Researcher: A tryptophan in a loop, the only one in the chain, stands out at this site on a DUF7674 domain-containing protein from Bacillales.

The target sequence is: MMNLIYKNIVQEMLKIIPQLLPFYEKELEDLWIKEGEIPPHVAFGNILNPFLMNQLQKQQLTIEDEQLLVRIFIFLENMALSNDVEIRNVVCVTVMARIGDDINVLKNALKYVGNETRRLSREVETLYGRKVNLNILQ

The starting design, a 76-residue minibinder, is: MTKDEIKEEGLEILAETFPGVRFEKLPGGGFRLYVDPEVVDEVVAYIRELGKNNLRDFLLANALYQLLYQDLRRRR

Computed backbone of the complex, before any changes:
């Protein structure tokens, strides 16, 4: 599906990052959810974010790891460009708010972050008053 | 406003709104949310509606989702 819909963005995440599927399946087992999906904020927060934080902390990435990060941040930019505020909020308050918790991770992420994703990152950093982060986000 | 200040405000509202909800502050910082199984679906719906309005409510919704699902995980 080329057009992002809030109820489908978790499935789109899993298509782009098939490596997350075992973690998603474990999350389903750990929760009482038998049918349907984990809410996007929880799925991105509990499954994507730990992966991103781990990868963005590394001193060196393989070519394959860098290519995956590029695809992830292109997907996040597509979400950031959505006219659905619920989709933009996942990027802003779930993904980029978490990345901003660690200034070194945020610095490393800037290589991959698209323009609208960067704008959303500035919004959440403004709300939290994280002035050092705002300085590196310009 | 800090992340903890936003979380605490939202937890207070949630506990006031739903009788089966309570929370506590943890000694090292952070919070633990307790949600009776009977009200989980109503709480999820409430959090989603909250997360449609403005940036502050979006941050609150994210924090409440994270705490809710941490509580659900602990009950396995």
């Amino acid at each position: 599906m080329m057009n992002l819909i809030y109820k489908n963005i978790v499935q789109e995440m899993l298509k782009i990052i098939p490596q997350l599927l075992p973690f998603y399946e474990k999350e389903l087992e750990d929760l009482w959810i038998k049918e349907g999906e984990i809410p996007p904020h929880v799925a991105f927060g509990n499954i994507l974010n730990p992966f991103l934080m781990n990868q963005l902390q590394k001193q060196q990435l393989t070519i394959e790891d860098e290519q995956l990060l590029v695809r992830i941040f292109i997907f996040l930019e597509n979400m950031a460009l959505s006219n659905d505020v619920e989709i933009r909020n996942v990027v802003c308050v779930t993904v980029m708010a978490r990345i901003g918790d660690d200034i070194n991770v945020l610095k490393n992420a800037l290589k991959y972050v698209g323009n609208e994703t960067r704008r959303l990152s500035r919004e959440v950093e403004t709300l939290y008053g994280r002035k050092v982060n705002l300085n590196i986000l310009q | 406003m800090t992340k903890d200040e936003i979380k605490e405000e939202g937890l207070e509202i949630l506990a006031e709104t739903f009788p089966g909800v309570r929370f506590e502050k943890l000694p090292g910082g952070g919070f633990r949310l307790y949600v009776d199984p009977e009200v989980v679906d109503e709480v999820v719906a409430y959090i989603r509606e909250l997360g449609k309005n403005n940036l502050r409510d979006f941050l609150l919704a994210n924090a409440l989702y994270q705490l809710l699902y941490q509580d659900l995980r602990r009950r396995r």

What is the evidence for binding?

Modeller: Every structure and binding outcome here comes from calculation, with no measurement behind it. Each variant is compared with the incumbent, the best design so far. Initially that is the starting design, which has no reliable placement on the target.

Researcher: What does p.Arg48Asn do in the binder's helix 2?

Modeller: Predicted affinity decreases. A long, positive side chain becomes short and neutral, but neither design docks convincingly, so no particular contact can be blamed.

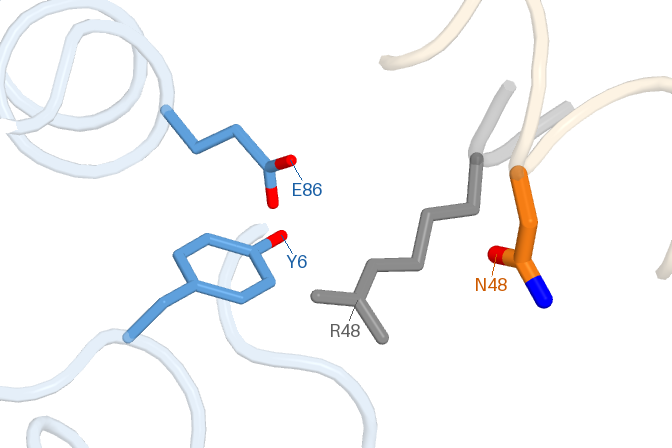
The p.Arg48Asn substitution, with the old side chain in gray, the new one in orange, and target Tyr6 and Glu86 in blue. The close-ups each come from a single predicted structure, whose polar contacts are dashed; a bond that most other predictions lack is treated as absent in the text.

Researcher: And p.Gln66Ala, in helix 3?

Modeller: It scores below the incumbent. Alanine gives up an amide that can form hydrogen bonds, though the pose is too uncertain to show whether that matters.

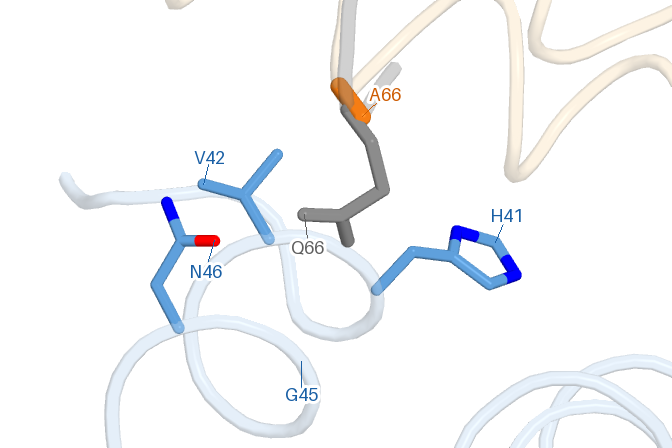
Binder p.Gln66Ala with target His41, Val42, Gly45 and Asn46.

Researcher: What about p.Lys52Leu + p.Leu72Val, in helices 2 and 3?

Modeller: The calculation disfavors the pair. One removes a charge and the other shortens a hydrophobic side chain. Their effects cannot be separated, and the placement stays unresolved.

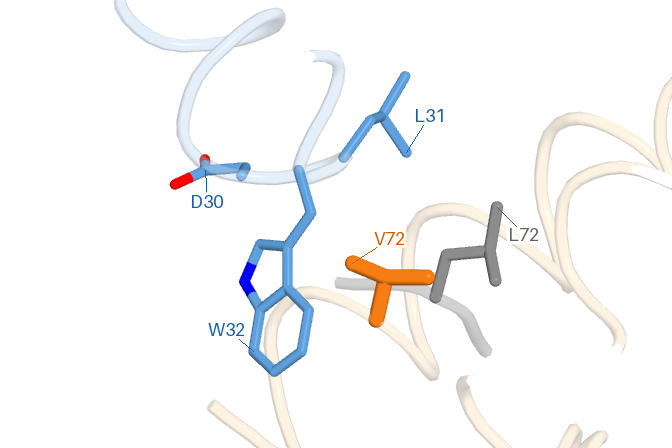
Binder p.Leu72Val with target Asp30, Leu31 and Trp32.

Researcher: How does p.Lys3Trp + p.Tyr69Met fare?

Modeller: Computed binding goes down. Helix 1 gains an aromatic side chain while helix 3 loses one, with no trustworthy contacts to explain the result.

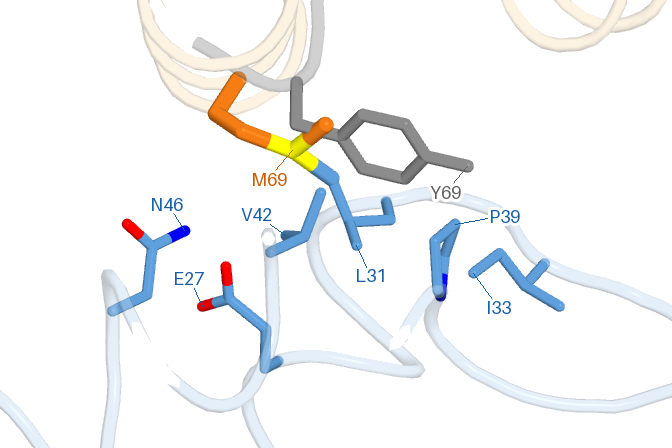
Binder p.Tyr69Met with target residues including Leu31, Pro39 and Val42.

Researcher: And p.Lys3Arg + p.Lys52Leu?

Modeller: Predicted affinity is lower. Binder position 3 keeps its positive charge and position 52 turns hydrophobic, but the docking is again too doubtful to interpret.

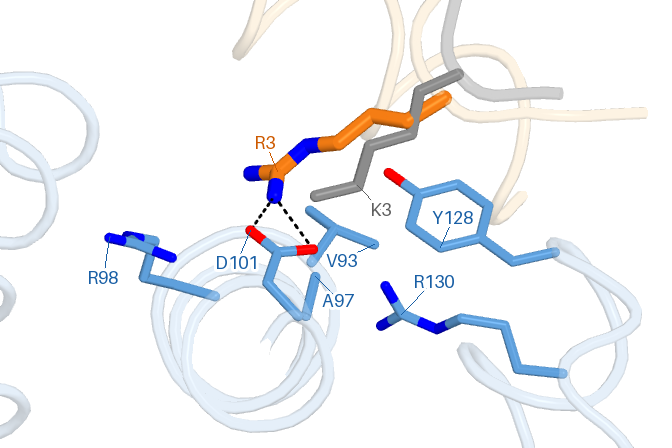
Binder p.Lys3Arg with target residues including Ala97, Asp101 and Arg130.

Researcher: What happens with p.Lys52Phe alone?

Modeller: This variant scores below the incumbent. Every hydrophobic replacement of binder Lys52 so far accompanies a decline, which may mean that its charge is useful, although no dependable pose shows why.

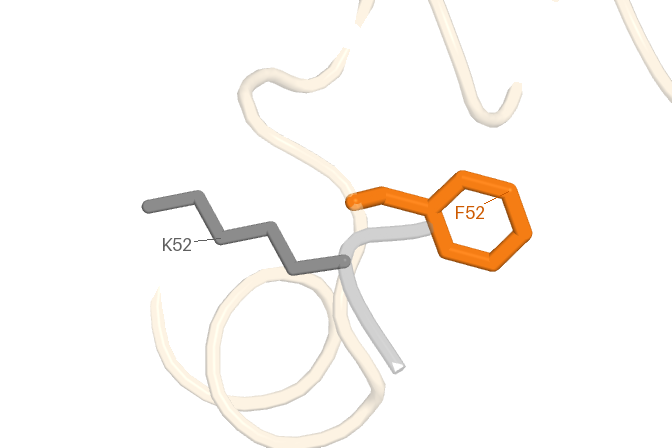
Binder p.Lys52Phe, with the old binder laid onto the new pose and no target residue close enough to draw.

Researcher: And p.Lys3Leu alone?

Modeller: Predicted affinity decreases. This isolates a preference for lysine over leucine at that helix 1 position, but its contacts remain unknown.

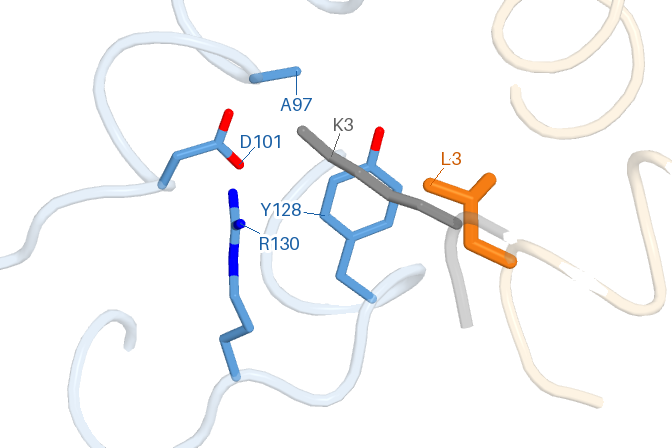
Binder p.Lys3Leu with target Ala97, Asp101, Tyr128 and Arg130.

Researcher: What comes of p.Asp41Leu + p.Leu59Phe?

Modeller: Computed binding goes down. Extra hydrophobic bulk on helices 2 and 3 fails to settle the pose, leaving the cause open. The starting design is still the incumbent.

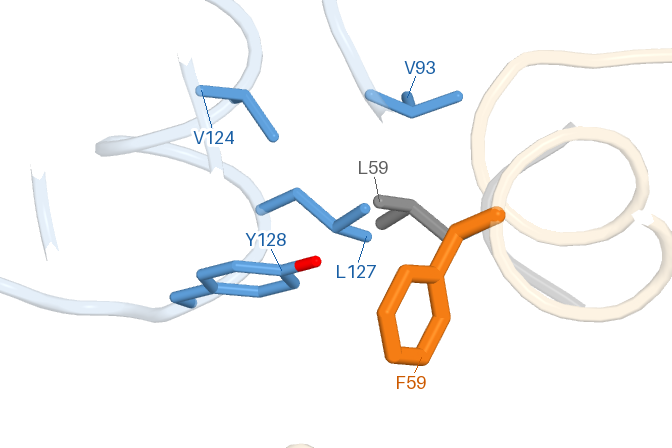
Binder p.Leu59Phe with target Val93, Val124, Leu127 and Tyr128.

Researcher: What about p.Leu59Ala?

Modeller: Predicted affinity increases, and this variant becomes the incumbent. The binder now has a credible placement, with its Ala59 resting against Val93 on a target helix. A methyl group plausibly lets helix 3 approach closely where a larger side chain would hold it off.

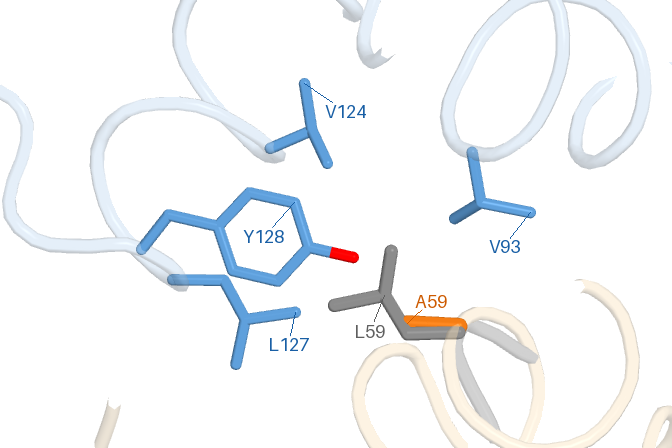
Binder p.Leu59Ala with target Val93, Val124, Leu127 and Tyr128.

Researcher: And p.Asn62Ala, one turn along that helix?

Modeller: It scores above the incumbent and is kept. Binder Asn62 lies against target Val93 and Thr94, hydrogen bonding to Thr94 and the Val93 backbone. Ala62 gives those up and touches target His41. Elsewhere, binder Arg73 gains packing and a salt bridge with target Asp30, while binder Arg48 and Lys52 lose their packing against target Tyr6 and Glu86, respectively. Alanine suits a helix and costs less to take out of water, which may outweigh the lost hydrogen bonds.

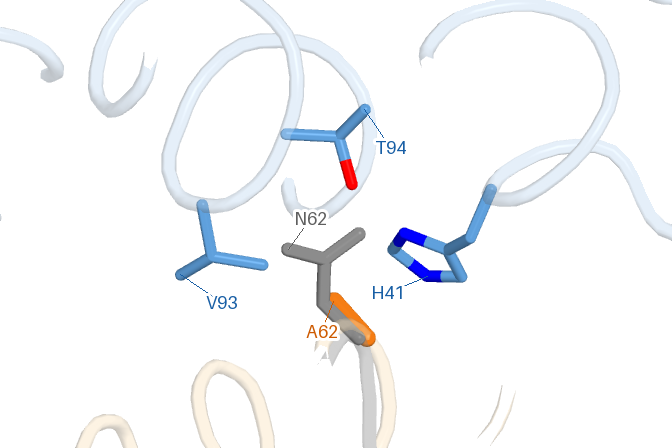
Binder p.Asn62Ala with target His41, Val93 and Thr94.

Researcher: How does p.Arg56Lys + p.Gln66Met fare, both in helix 3?

Modeller: Computed binding goes up, and both substitutions carry forward. Binder position 56 only grazes target Leu127 either way. Position 66 trades a hydrogen bond to the target's His41 backbone for methionine packing against target Val42, Gly45 and Asn46. Binder Lys3 also gains a hydrogen bond to the backbone of target Ala97. The new packing may help, but neither substitution is tested alone.

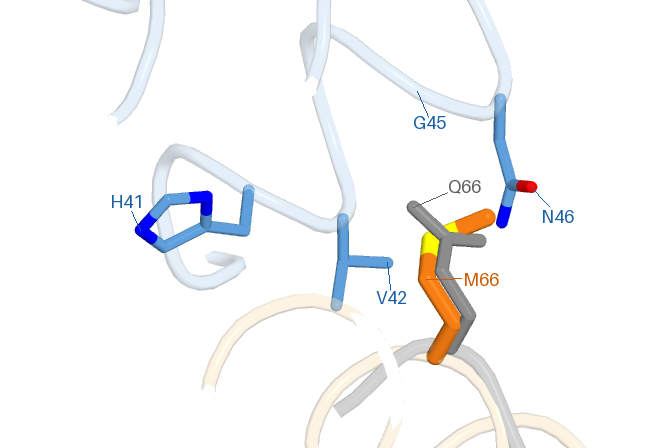
Binder p.Gln66Met with target His41, Val42, Gly45 and Asn46.

Researcher: What does p.Tyr69Arg do?

Modeller: Predicted affinity is far lower. In the incumbent, Tyr69 on helix 3 covers a hydrophobic patch of target Leu31, Pro39 and Val42. With arginine the binder loses its reliable placement, probably because a charged group is a poor substitute for a ring on that surface.

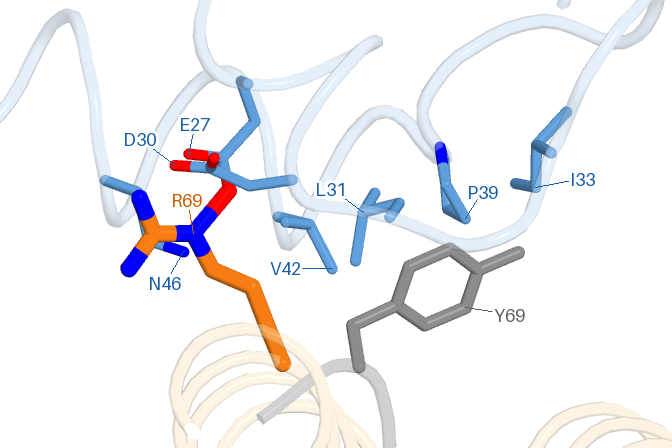
Binder p.Tyr69Arg with target residues including Leu31, Pro39 and Val42.

Researcher: And p.Ala59Thr?

Modeller: It is disfavored by the calculation. Threonine keeps the contact with target Val93 and also reaches target Leu127 and Tyr128, so touching more residues does not guarantee a gain. Its branched, partly polar side chain may fit poorly here, consistent with alanine also being preferred to leucine.

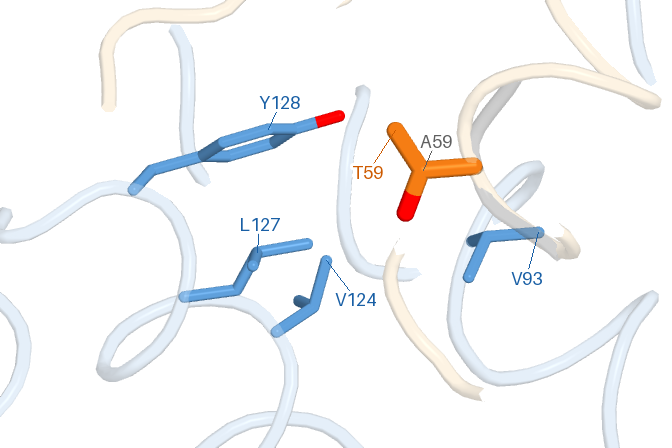
Binder p.Ala59Thr with target Val93, Val124, Leu127 and Tyr128.

Researcher: What about p.Tyr65Met, also in helix 3?

Modeller: Predicted affinity decreases. The tyrosine sits against target Pro39, His41 and Val42, whereas methionine merely brushes Pro39 and Val42. Binder Met66 also loses target Asn46. New packing by binder Leu55 on target Cys92 and binder Lys56 on target Leu127 apparently fails to compensate.

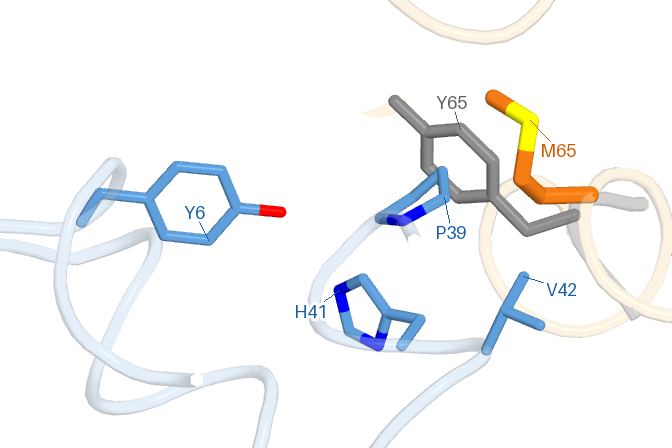
Binder p.Tyr65Met with target Tyr6, Pro39, His41 and Val42.

Researcher: And p.Gly51Leu, in helix 2?

Modeller: Computed binding goes down sharply. Binder Gly51 lightly touches target Glu86 and Asn89, and with leucine no convincing pose remains. The backbone may pass too close to the target to leave room for a bulky side chain.

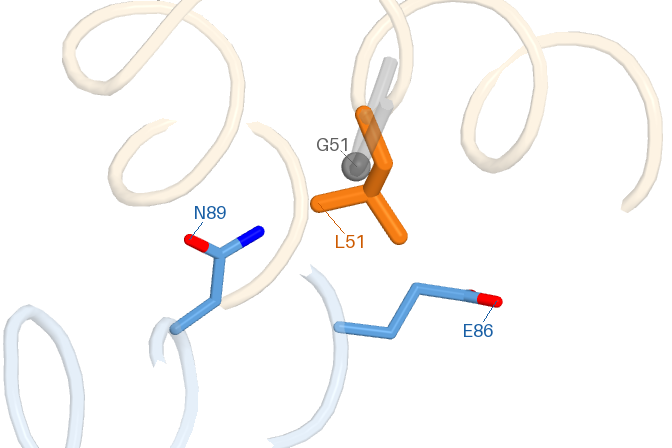
Binder p.Gly51Leu, with the variant laid onto the earlier design's pose, and target Glu86 and Asn89.

Researcher: What happens with p.Phe58Ala, in helix 3?

Modeller: Predicted affinity is far higher, making this the incumbent. The phenylalanine contacts target Val85, Asn89 and Val93, and alanine retains Asn89 and Val93. The contacts alone do not explain so large a gain. One inference is that the ring crowds the interface and a methyl group lets the helix seat more comfortably.

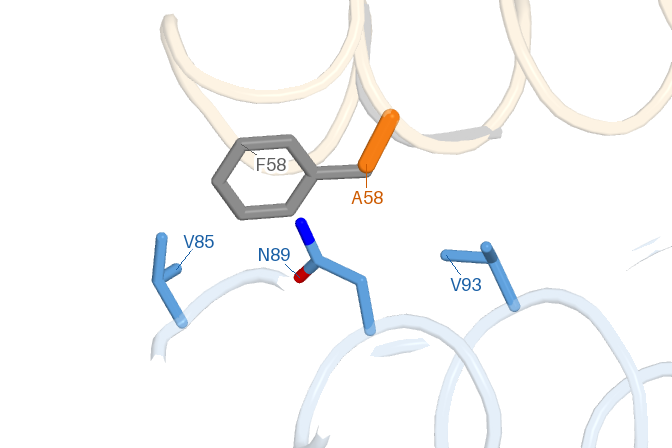
Binder p.Phe58Ala with target Val85, Asn89 and Val93.

Researcher: And p.Asn53Pro, in helix 2?

Modeller: It scores far below the incumbent. Neither residue keeps a steady contact with the target, yet the pose shifts and binder Gly51 loses its backbone hydrogen bond to target Asn89. Proline lacks a backbone amide hydrogen and may distort the helix, displacing neighbors that do reach the target.

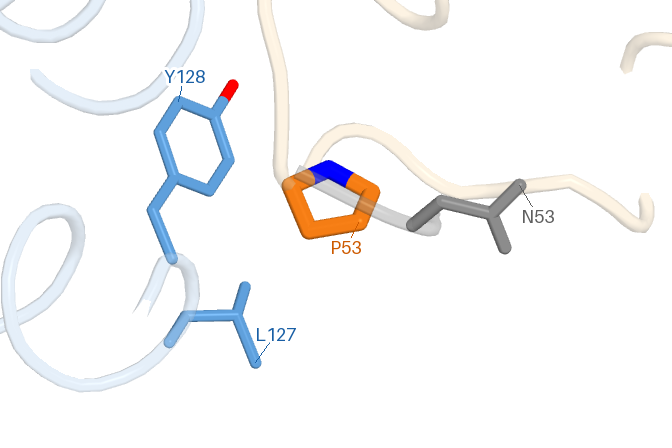
Binder p.Asn53Pro, with the old binder laid onto the new pose, and target Leu127 and Tyr128.

Researcher: How does p.Tyr65Val + p.Met66Asp fare?

Modeller: Predicted affinity is about unchanged, so the incumbent stays. Binder Val65 holds target Pro39 and Val42 but loses His41. Binder Asp66 only skims target Val42 and Asn46, where methionine rests against Val42 and Gly45. Binder Arg73 gains packing with target Asp30 and Leu31, which may offset those losses.

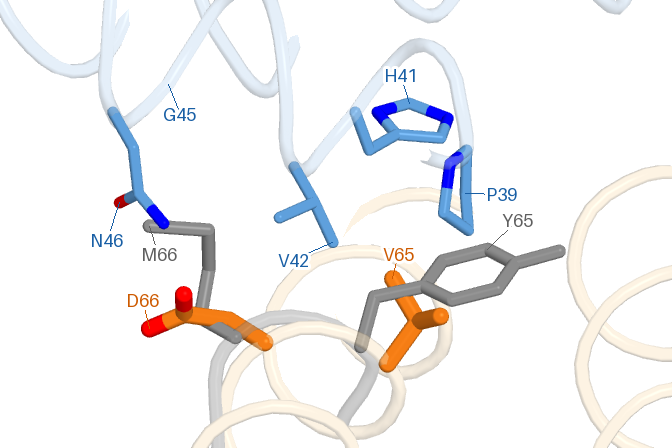
Binder p.Tyr65Val + p.Met66Asp with target Pro39, His41, Val42, Gly45 and Asn46.

Researcher: Which design comes out best overall?

Modeller: The one carrying p.Arg56Lys + p.Phe58Ala + p.Leu59Ala + p.Asn62Ala + p.Gln66Met. Its predicted affinity is far higher than the starting design's, and its interface is modelled with confidence.

Its sequence is: MTKDEIKEEGLEILAETFPGVRFEKLPGGGFRLYVDPEVVDEVVAYIRELGKNNLKDAALAAALYMLLYQDLRRRR

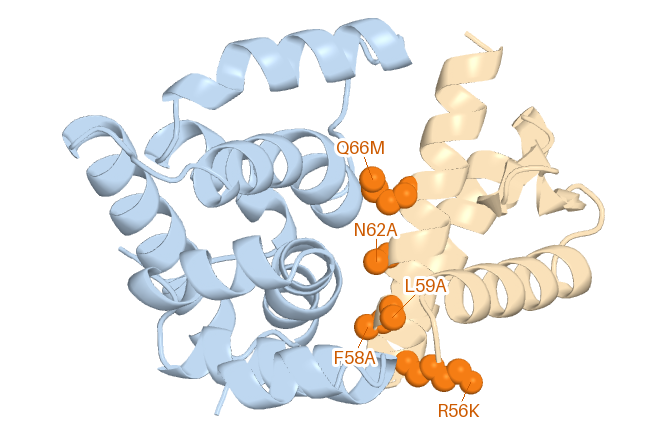
The whole final complex, with the target in pale blue, the binder in pale orange, and side chains that differ from the start as orange spheres.

Researcher: So what does this target want from a binder?

Modeller: The predictions favor small side chains where helix 3 crosses target Asn89, Val93 and His41. Alanine gives a separate computed gain at each of binder positions 58, 59 and 62. Farther along, they favor hydrophobic cover for target Leu31, Pro39 and Val42, especially from binder Tyr69. Binder Tyr65 and Met66 share that region, though valine and aspartate together are tolerated there.

Polar contacts surround this core in the model. Binder Lys3 forms a salt bridge with target Asp101, despite the like charge of target Arg130 nearby. Binder Arg48 and Lys52 pair with target Glu86, and binder Arg73 with target Glu27 and Asp30. Substitutions at positions 3, 48 and 52 are tried only before a pose emerges, so support for those bridges is indirect. Binder Arg73 is never varied, nor is Arg76, which lies against the target's tryptophan, Trp32.

The predictions also favor keeping glycine at binder position 51. They argue against bulk at 51, 58 and 59, proline at 53, methionine at 65 and arginine at 69.